Antibody Fv recognition of an EF-hand domain-containing protein

The target is an EF-hand domain-containing protein from Heterotrichida: MEENPQSSALDASPLSPNPEAKPLNAEEIAAFNDILVTYLTRHDTSRLEELFRLFDRNGNGTLSPLEIKTVMEQISGHGFSDDKLQNLLSIVDKNHDGQVDIREFISVMKRLTD

The starting Fv, with its heavy and light chains each numbered sequentially: VH: QVQLQESGPGLVKPSETLSLTCTVSGGSISGILSLWGWIRQPPGKGLEWIGSIFNSGTTLYNPSLKSRVTISVDTSKNQFSLKMNSMTAADTAVYYCARARLHFDFDPSPSISLLFDYWGQGTLVTVSS VL: QSALTQPPSVSGAPGQRVAISCTGSSAKIFRNTKIHWYQQLPRTAPKLLIYGSNKRPSGVPDRFSGSQSGTSASLVITGLQPEDEADYFCQSFVKSLPIFVFGTGTKVTVL

All structures and all gains or losses in binding described here are computed predictions, untested by experiment.

Trial 1. Heavy H103D + S111T alters two CDR-H3 residues, of which His103 grazes target Lys84 and Ser111 grazes target Leu112. The variant ranks higher than the start and becomes the running best. Asp103 forms a salt bridge with Lys84, while Thr111 stays marginal. Elsewhere, heavy Gly31 and Leu33 gain contacts with target Asn33, and heavy Leu60 draws back from target Thr41. The new charge pair is the likeliest source of the gain, although this trial does not separate the mutations.

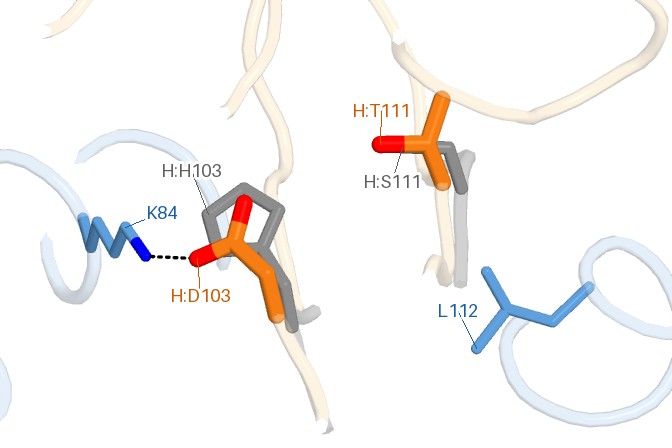
Heavy H103D + S111T beside target Lys84 and Leu112, with old side chains in gray, new ones in orange and target residues in blue. Dashes in these pictures mark polar contacts in a single prediction; a bond that most other predictions lack is treated as absent in the text.

Trial 2. Heavy L60R replaces a CDR-H2 leucine that now only brushes target Thr41. The predicted effect is negative, and the leucine stays. Arg60 lies against Thr41 and hydrogen-bonds to its backbone, but heavy Leu33 loses target Val37 and heavy Phe54 loses target Leu40. The added bond apparently does not repay the loss of neighboring hydrophobic contacts.

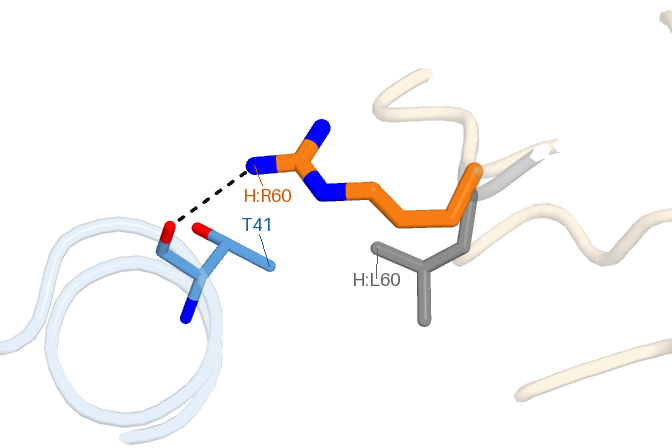
Heavy L60R beside target Thr41.

Trial 3. In heavy P110R + light S58L, the CDR-H3 proline nestles among target Ile91, Val108, Arg111 and Leu112, whereas the CDR-L2 serine makes no consistent contact. The pair is strongly disfavored by the calculation and is dropped. The variant cannot be placed reliably on the target, so its contacts are unknown. A long cation plausibly fits badly into a mostly nonpolar site beside another arginine, but the light-chain mutation may also contribute.

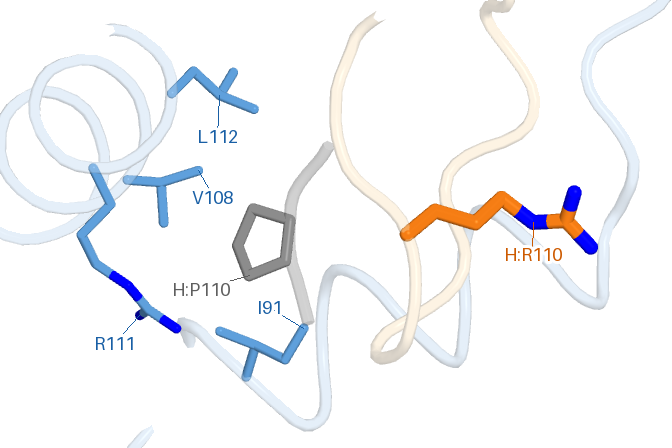
Heavy P110R, with the variant overlaid on the earlier design's pose, near target Ile91, Val108, Arg111 and Leu112.

Trial 4. Light P98N changes a CDR-L3 proline in slight contact with target Leu40 and Thr41. It ranks higher and joins the running best. Asn98 rests against Thr41 and hydrogen-bonds to its backbone, which proline, lacking a donor, cannot do. This short polar link probably helps, though other contacts also change: heavy Arg101 gains a hydrogen bond to target His78, and heavy Ile32 trades target Ile75 for Phe32 and Gln74.

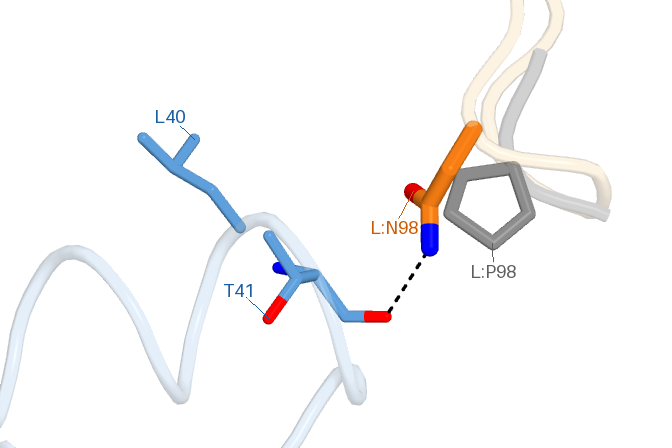
Light P98N beside target Leu40 and Thr41.

Trial 5. Heavy F104I + F106Y alters both phenylalanines in the middle of CDR-H3. Phe104 contacts target Met72, Ile75, Met109 and Leu112, and its backbone hydrogen-bonds to target Lys84. Phe106 is surrounded by target Met72, Phe80, Asn87, Leu88, Ile91 and Val108. The variant ranks far lower and is set aside. Ile104 retains only Met72, while Tyr106 leaves its hydrophobic neighbors to lie by Lys84 and Asn87, bonding to the Lys84 backbone. Isoleucine may lack the reach, and the tyrosine hydroxyl may be costly to bury, but their shares of the loss are unknown.

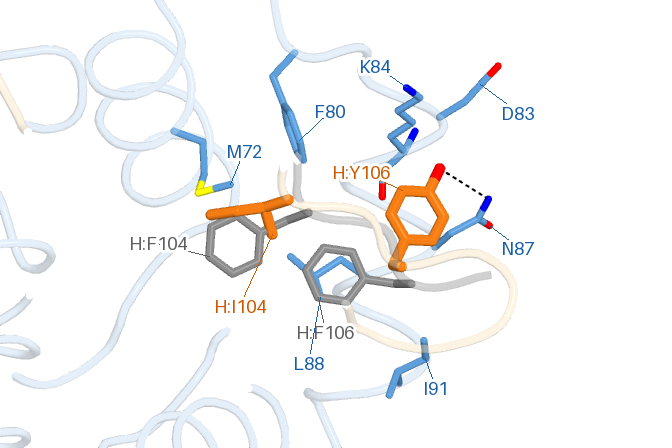
Heavy F104I + F106Y among target Met72, Phe80, Asp83, Lys84, Asn87, Leu88 and Ile91.

Trial 6. Heavy F104T + F106N puts small polar residues in place of the same rings, which share the hydrophobic surface around target Met72. The predicted effect is strongly negative, so both phenylalanines remain. The Fv repositions, with Thr104 only skimming target Lys84 and Asn87, and Asn106 skimming target Asn87, Ser90 and Ile91. Heavy Gly31 and Leu33 also lose their backbone bonds to target Asn33. Nonpolar bulk in this part of CDR-H3 seems to hold the wider interface in register.

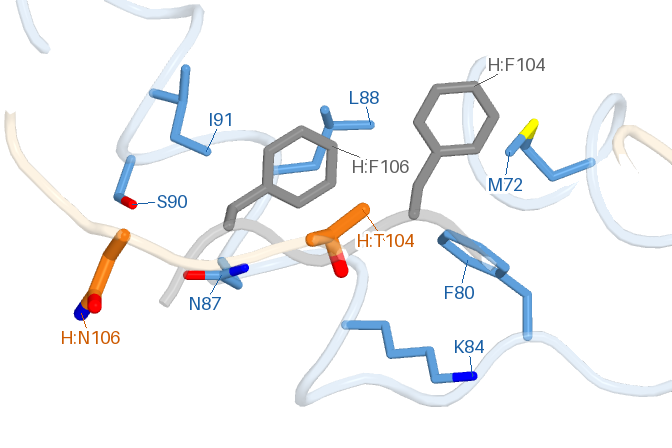
Heavy F104T + F106N among target Met72, Phe80, Lys84, Asn87, Leu88, Ser90 and Ile91.

Trial 7. Heavy L33Q replaces a CDR-H1 leucine that lies along target Asn33, Leu36 and Val37 and bonds to Asn33 through its backbone. The calculation strongly disfavors it, and Leu33 is kept. The Fv settles differently, leaving Gln33 with only a faint contact to Asn33 and breaking the bond from heavy Gly31 as well. A new salt bridge between heavy Asp105 and target Lys84 does not compensate. The polar amide is probably a poor match for the aliphatic face of this helix.

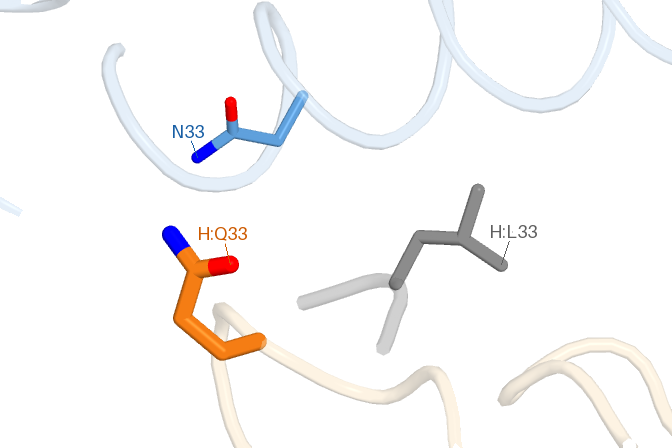
Heavy L33Q near target Asn33, with the old binder superimposed on the new pose.

Trial 8. Heavy F54I exchanges the CDR-H2 ring that spans target Val37, Leu40 and Thr41 for a branched aliphatic group. This variant ranks much lower and is not retained. Ile54 reaches only Val37, and although heavy Leu102 and Ile112 pick up contacts with the same helix, heavy Thr58 loses its own. Hydrophobicity alone appears insufficient here, since the broad ring covers a surface that isoleucine cannot.

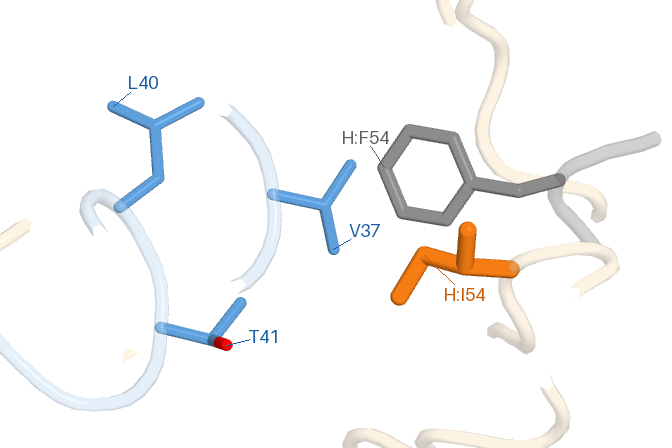
Heavy F54I beside target Val37, Leu40 and Thr41.

Trial 9. Heavy D103N neutralizes the aspartate that pairs with target Lys84 while nearly preserving its shape. The predicted effect is negative, and Asp103 stays. Asn103 merely grazes the lysine, and some CDR-H1 and CDR-H2 contacts lapse as well. Because the mutation is made alone, it supports the inference from trial 1 that negative charge matters at this position.

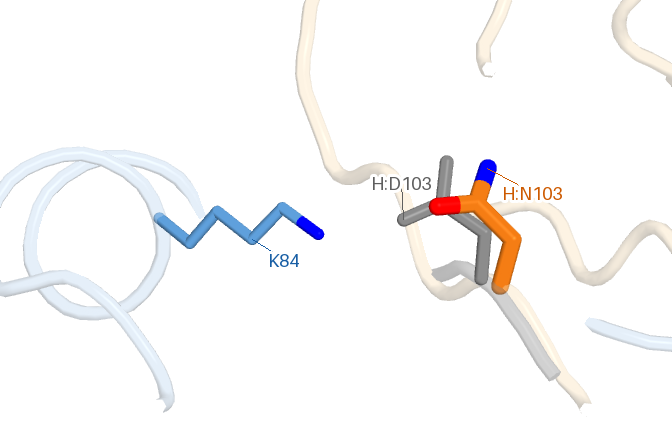
Heavy D103N beside target Lys84.

Trial 10. Heavy F106Y + P110A changes two CDR-H3 residues that both contact target Ile91 and Val108, with the ring extending to target Met72 and Phe80 and the proline to target Arg111 and Leu112. The pair ranks far below the running best and is discarded. In an altered binding orientation, Tyr106 only brushes target Asn87, Ser90 and Ile91, and Ala110 only Leu112. As in trial 5, tyrosine fails to occupy the phenylalanine's site. Alanine also offers less surface and rigidity than proline, so either mutation could be responsible.

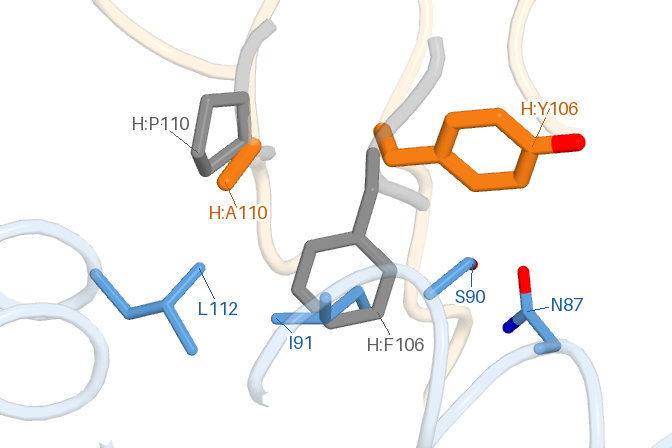
Heavy F106Y + P110A near target Asn87, Ser90, Ile91 and Leu112, with the old binder superimposed on the new pose.

Trial 11. Heavy I32L + S56T combines two conservative mutations. Ile32 in CDR-H1 contacts target Ile29, Phe32 and Gln74, and Ser56 in CDR-H2 lies at the edge of target Val37. The calculation favors the pair, which enters the running best. Leu32 keeps Phe32 and Gln74 but gives up Ile29, while Thr56 comes to rest against target Asn33. The added methyl group or the different branching may improve the fit, though these small contact changes do not single out a cause.

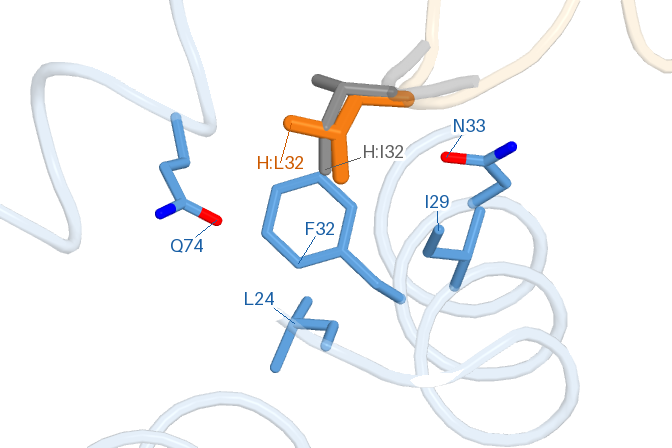
Heavy I32L among target Leu24, Ile29, Phe32, Asn33 and Gln74.

Trial 12. Heavy F104M substitutes a flexible thioether chain for the ring that contacts target Met72, Ile75, Met109 and Leu112. The ranking is essentially unchanged, and the running best keeps phenylalanine. Met104 preserves the contacts with Met72 and Met109 and the backbone bond to target Lys84, all but the first of which Ile104 lost. This suggests that the site needs nonpolar reach more than aromaticity.

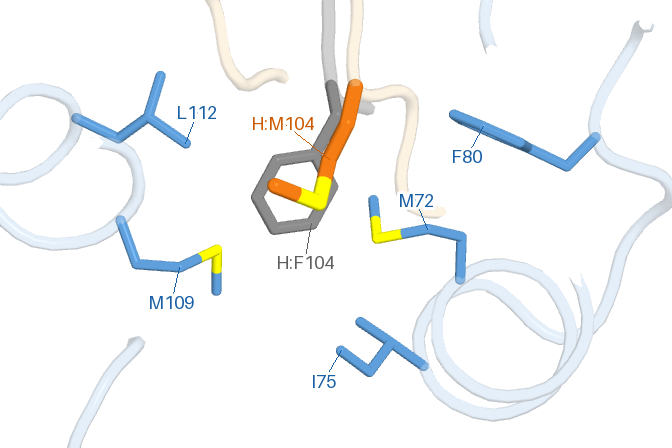
Heavy F104M among target Met72, Ile75, Phe80, Met109 and Leu112.

Trial 13. Heavy D105N removes the charge from a CDR-H3 aspartate that only skirts target Lys84. The predicted effect is roughly neutral, and the mutation is not adopted. Asn105 remains peripheral, near target Lys84 and Leu112, while the flanking phenylalanines exchange some contacts. Unlike Asp103, this aspartate has no salt bridge in the running best, which probably explains why its charge is dispensable.

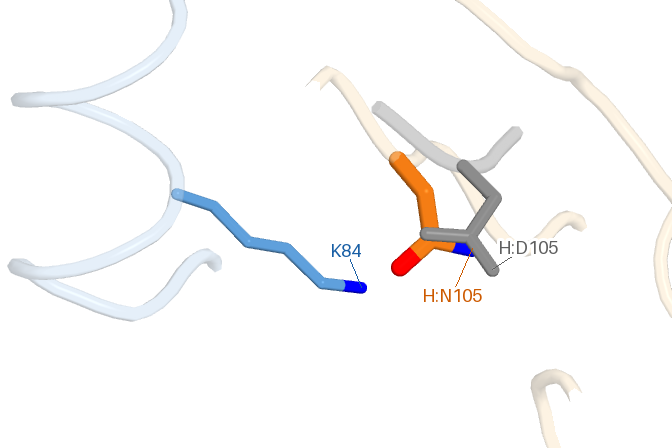
Heavy D105N beside target Lys84.

Trial 14. Heavy F54V + F104L replaces the ring over target Val37, Leu40 and Thr41 together with the ring between target Met72, Ile75, Met109 and Leu112. The combination is heavily disfavored by the calculation and goes no further. The Fv moves on the target, Val54 holds only Val37, and Leu104 keeps Met72 and Leu112 but loses the backbone bond to target Lys84. Given trial 8, the smaller residue at heavy position 54 could explain much of the loss, so the effect of Leu104 alone remains open.

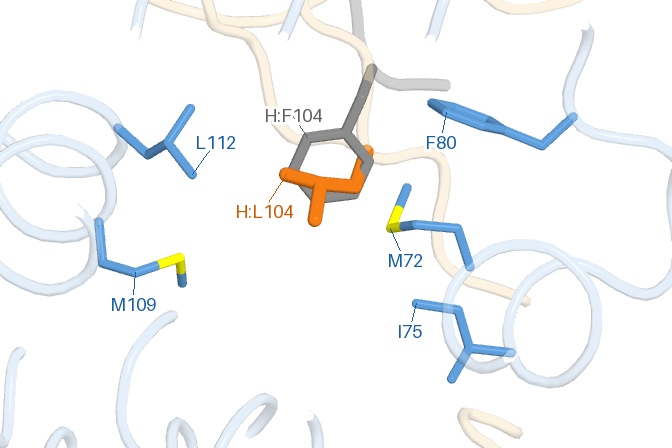
Heavy F104L among target Met72, Ile75, Phe80, Met109 and Leu112.

Trial 15. Heavy T58E + light S96H alters a CDR-H2 threonine that touches target Val37 and a CDR-L3 serine that grazes target His43. The variant ranks about level with the running best, which stands. Glu58 keeps the Val37 contact and adds a salt bridge to target Arg42, while His96 stays marginal. The cost of stripping water from the charges may cancel the benefit of pairing them, though an offsetting effect of His96 cannot be excluded.

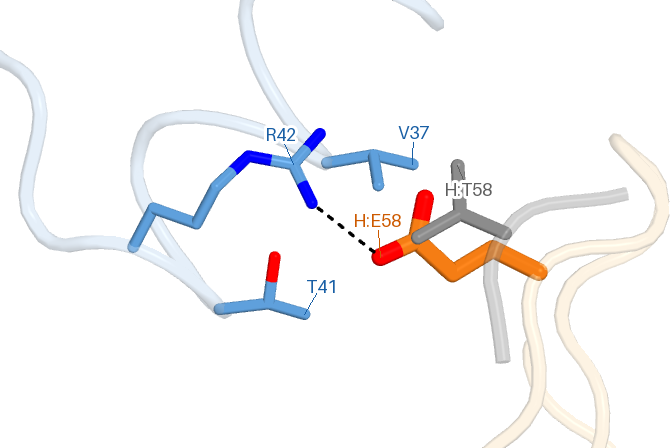
Heavy T58E beside target Val37, Thr41 and Arg42.

The best design overall comes from trial 11 and carries heavy I32L + S56T + H103D + S111T with light P98N. It ranks far higher than the start, and its interface is predicted with confidence.

Its sequence is: VH: QVQLQESGPGLVKPSETLSLTCTVSGGSISGLLSLWGWIRQPPGKGLEWIGSIFNTGTTLYNPSLKSRVTISVDTSKNQFSLKMNSMTAADTAVYYCARARLDFDFDPSPTISLLFDYWGQGTLVTVSS VL: QSALTQPPSVSGAPGQRVAISCTGSSAKIFRNTKIHWYQQLPRTAPKLLIYGSNKRPSGVPDRFSGSQSGTSASLVITGLQPEDEADYFCQSFVKSLNIFVFGTGTKVTVL

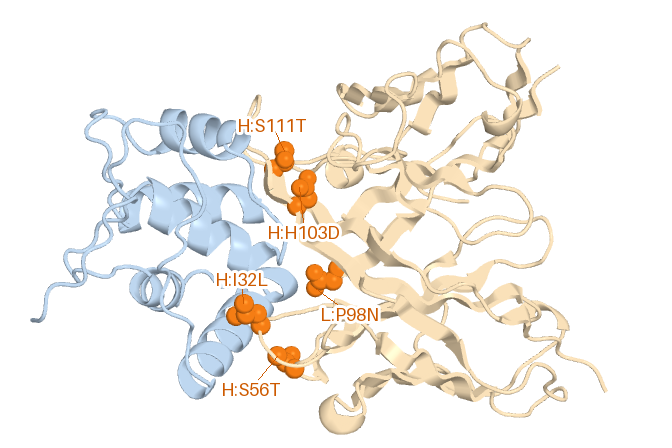
The whole final complex, with the target in pale blue, the binder in pale orange and side chains that differ from the start as orange spheres.

For this target, the predictions favor a hydrophobic core with a few well-placed polar links. The target helix bearing Asn33, Leu36, Val37, Leu40 and Thr41 is best matched by nonpolar leucine at heavy 33 and a broad phenylalanine ring at heavy 54. The surface around target Met72, Leu88, Ile91, Val108, Met109 and Leu112 suits phenylalanine or methionine at heavy 104, together with heavy Phe106 and Pro110, although those two were never changed alone. At the margins, the calculation favors aspartate at heavy 103 facing target Lys84 and asparagine at light 98 bonding to the backbone of target Thr41, with heavy Leu32 and Thr56 favored as a pair. Heavy 105 tolerates the loss of its charge. The changes to avoid are polar or charged groups in the hydrophobic sites, smaller residues at heavy 54, and arginine at heavy 60, where a new hydrogen bond comes at the expense of nearby packing.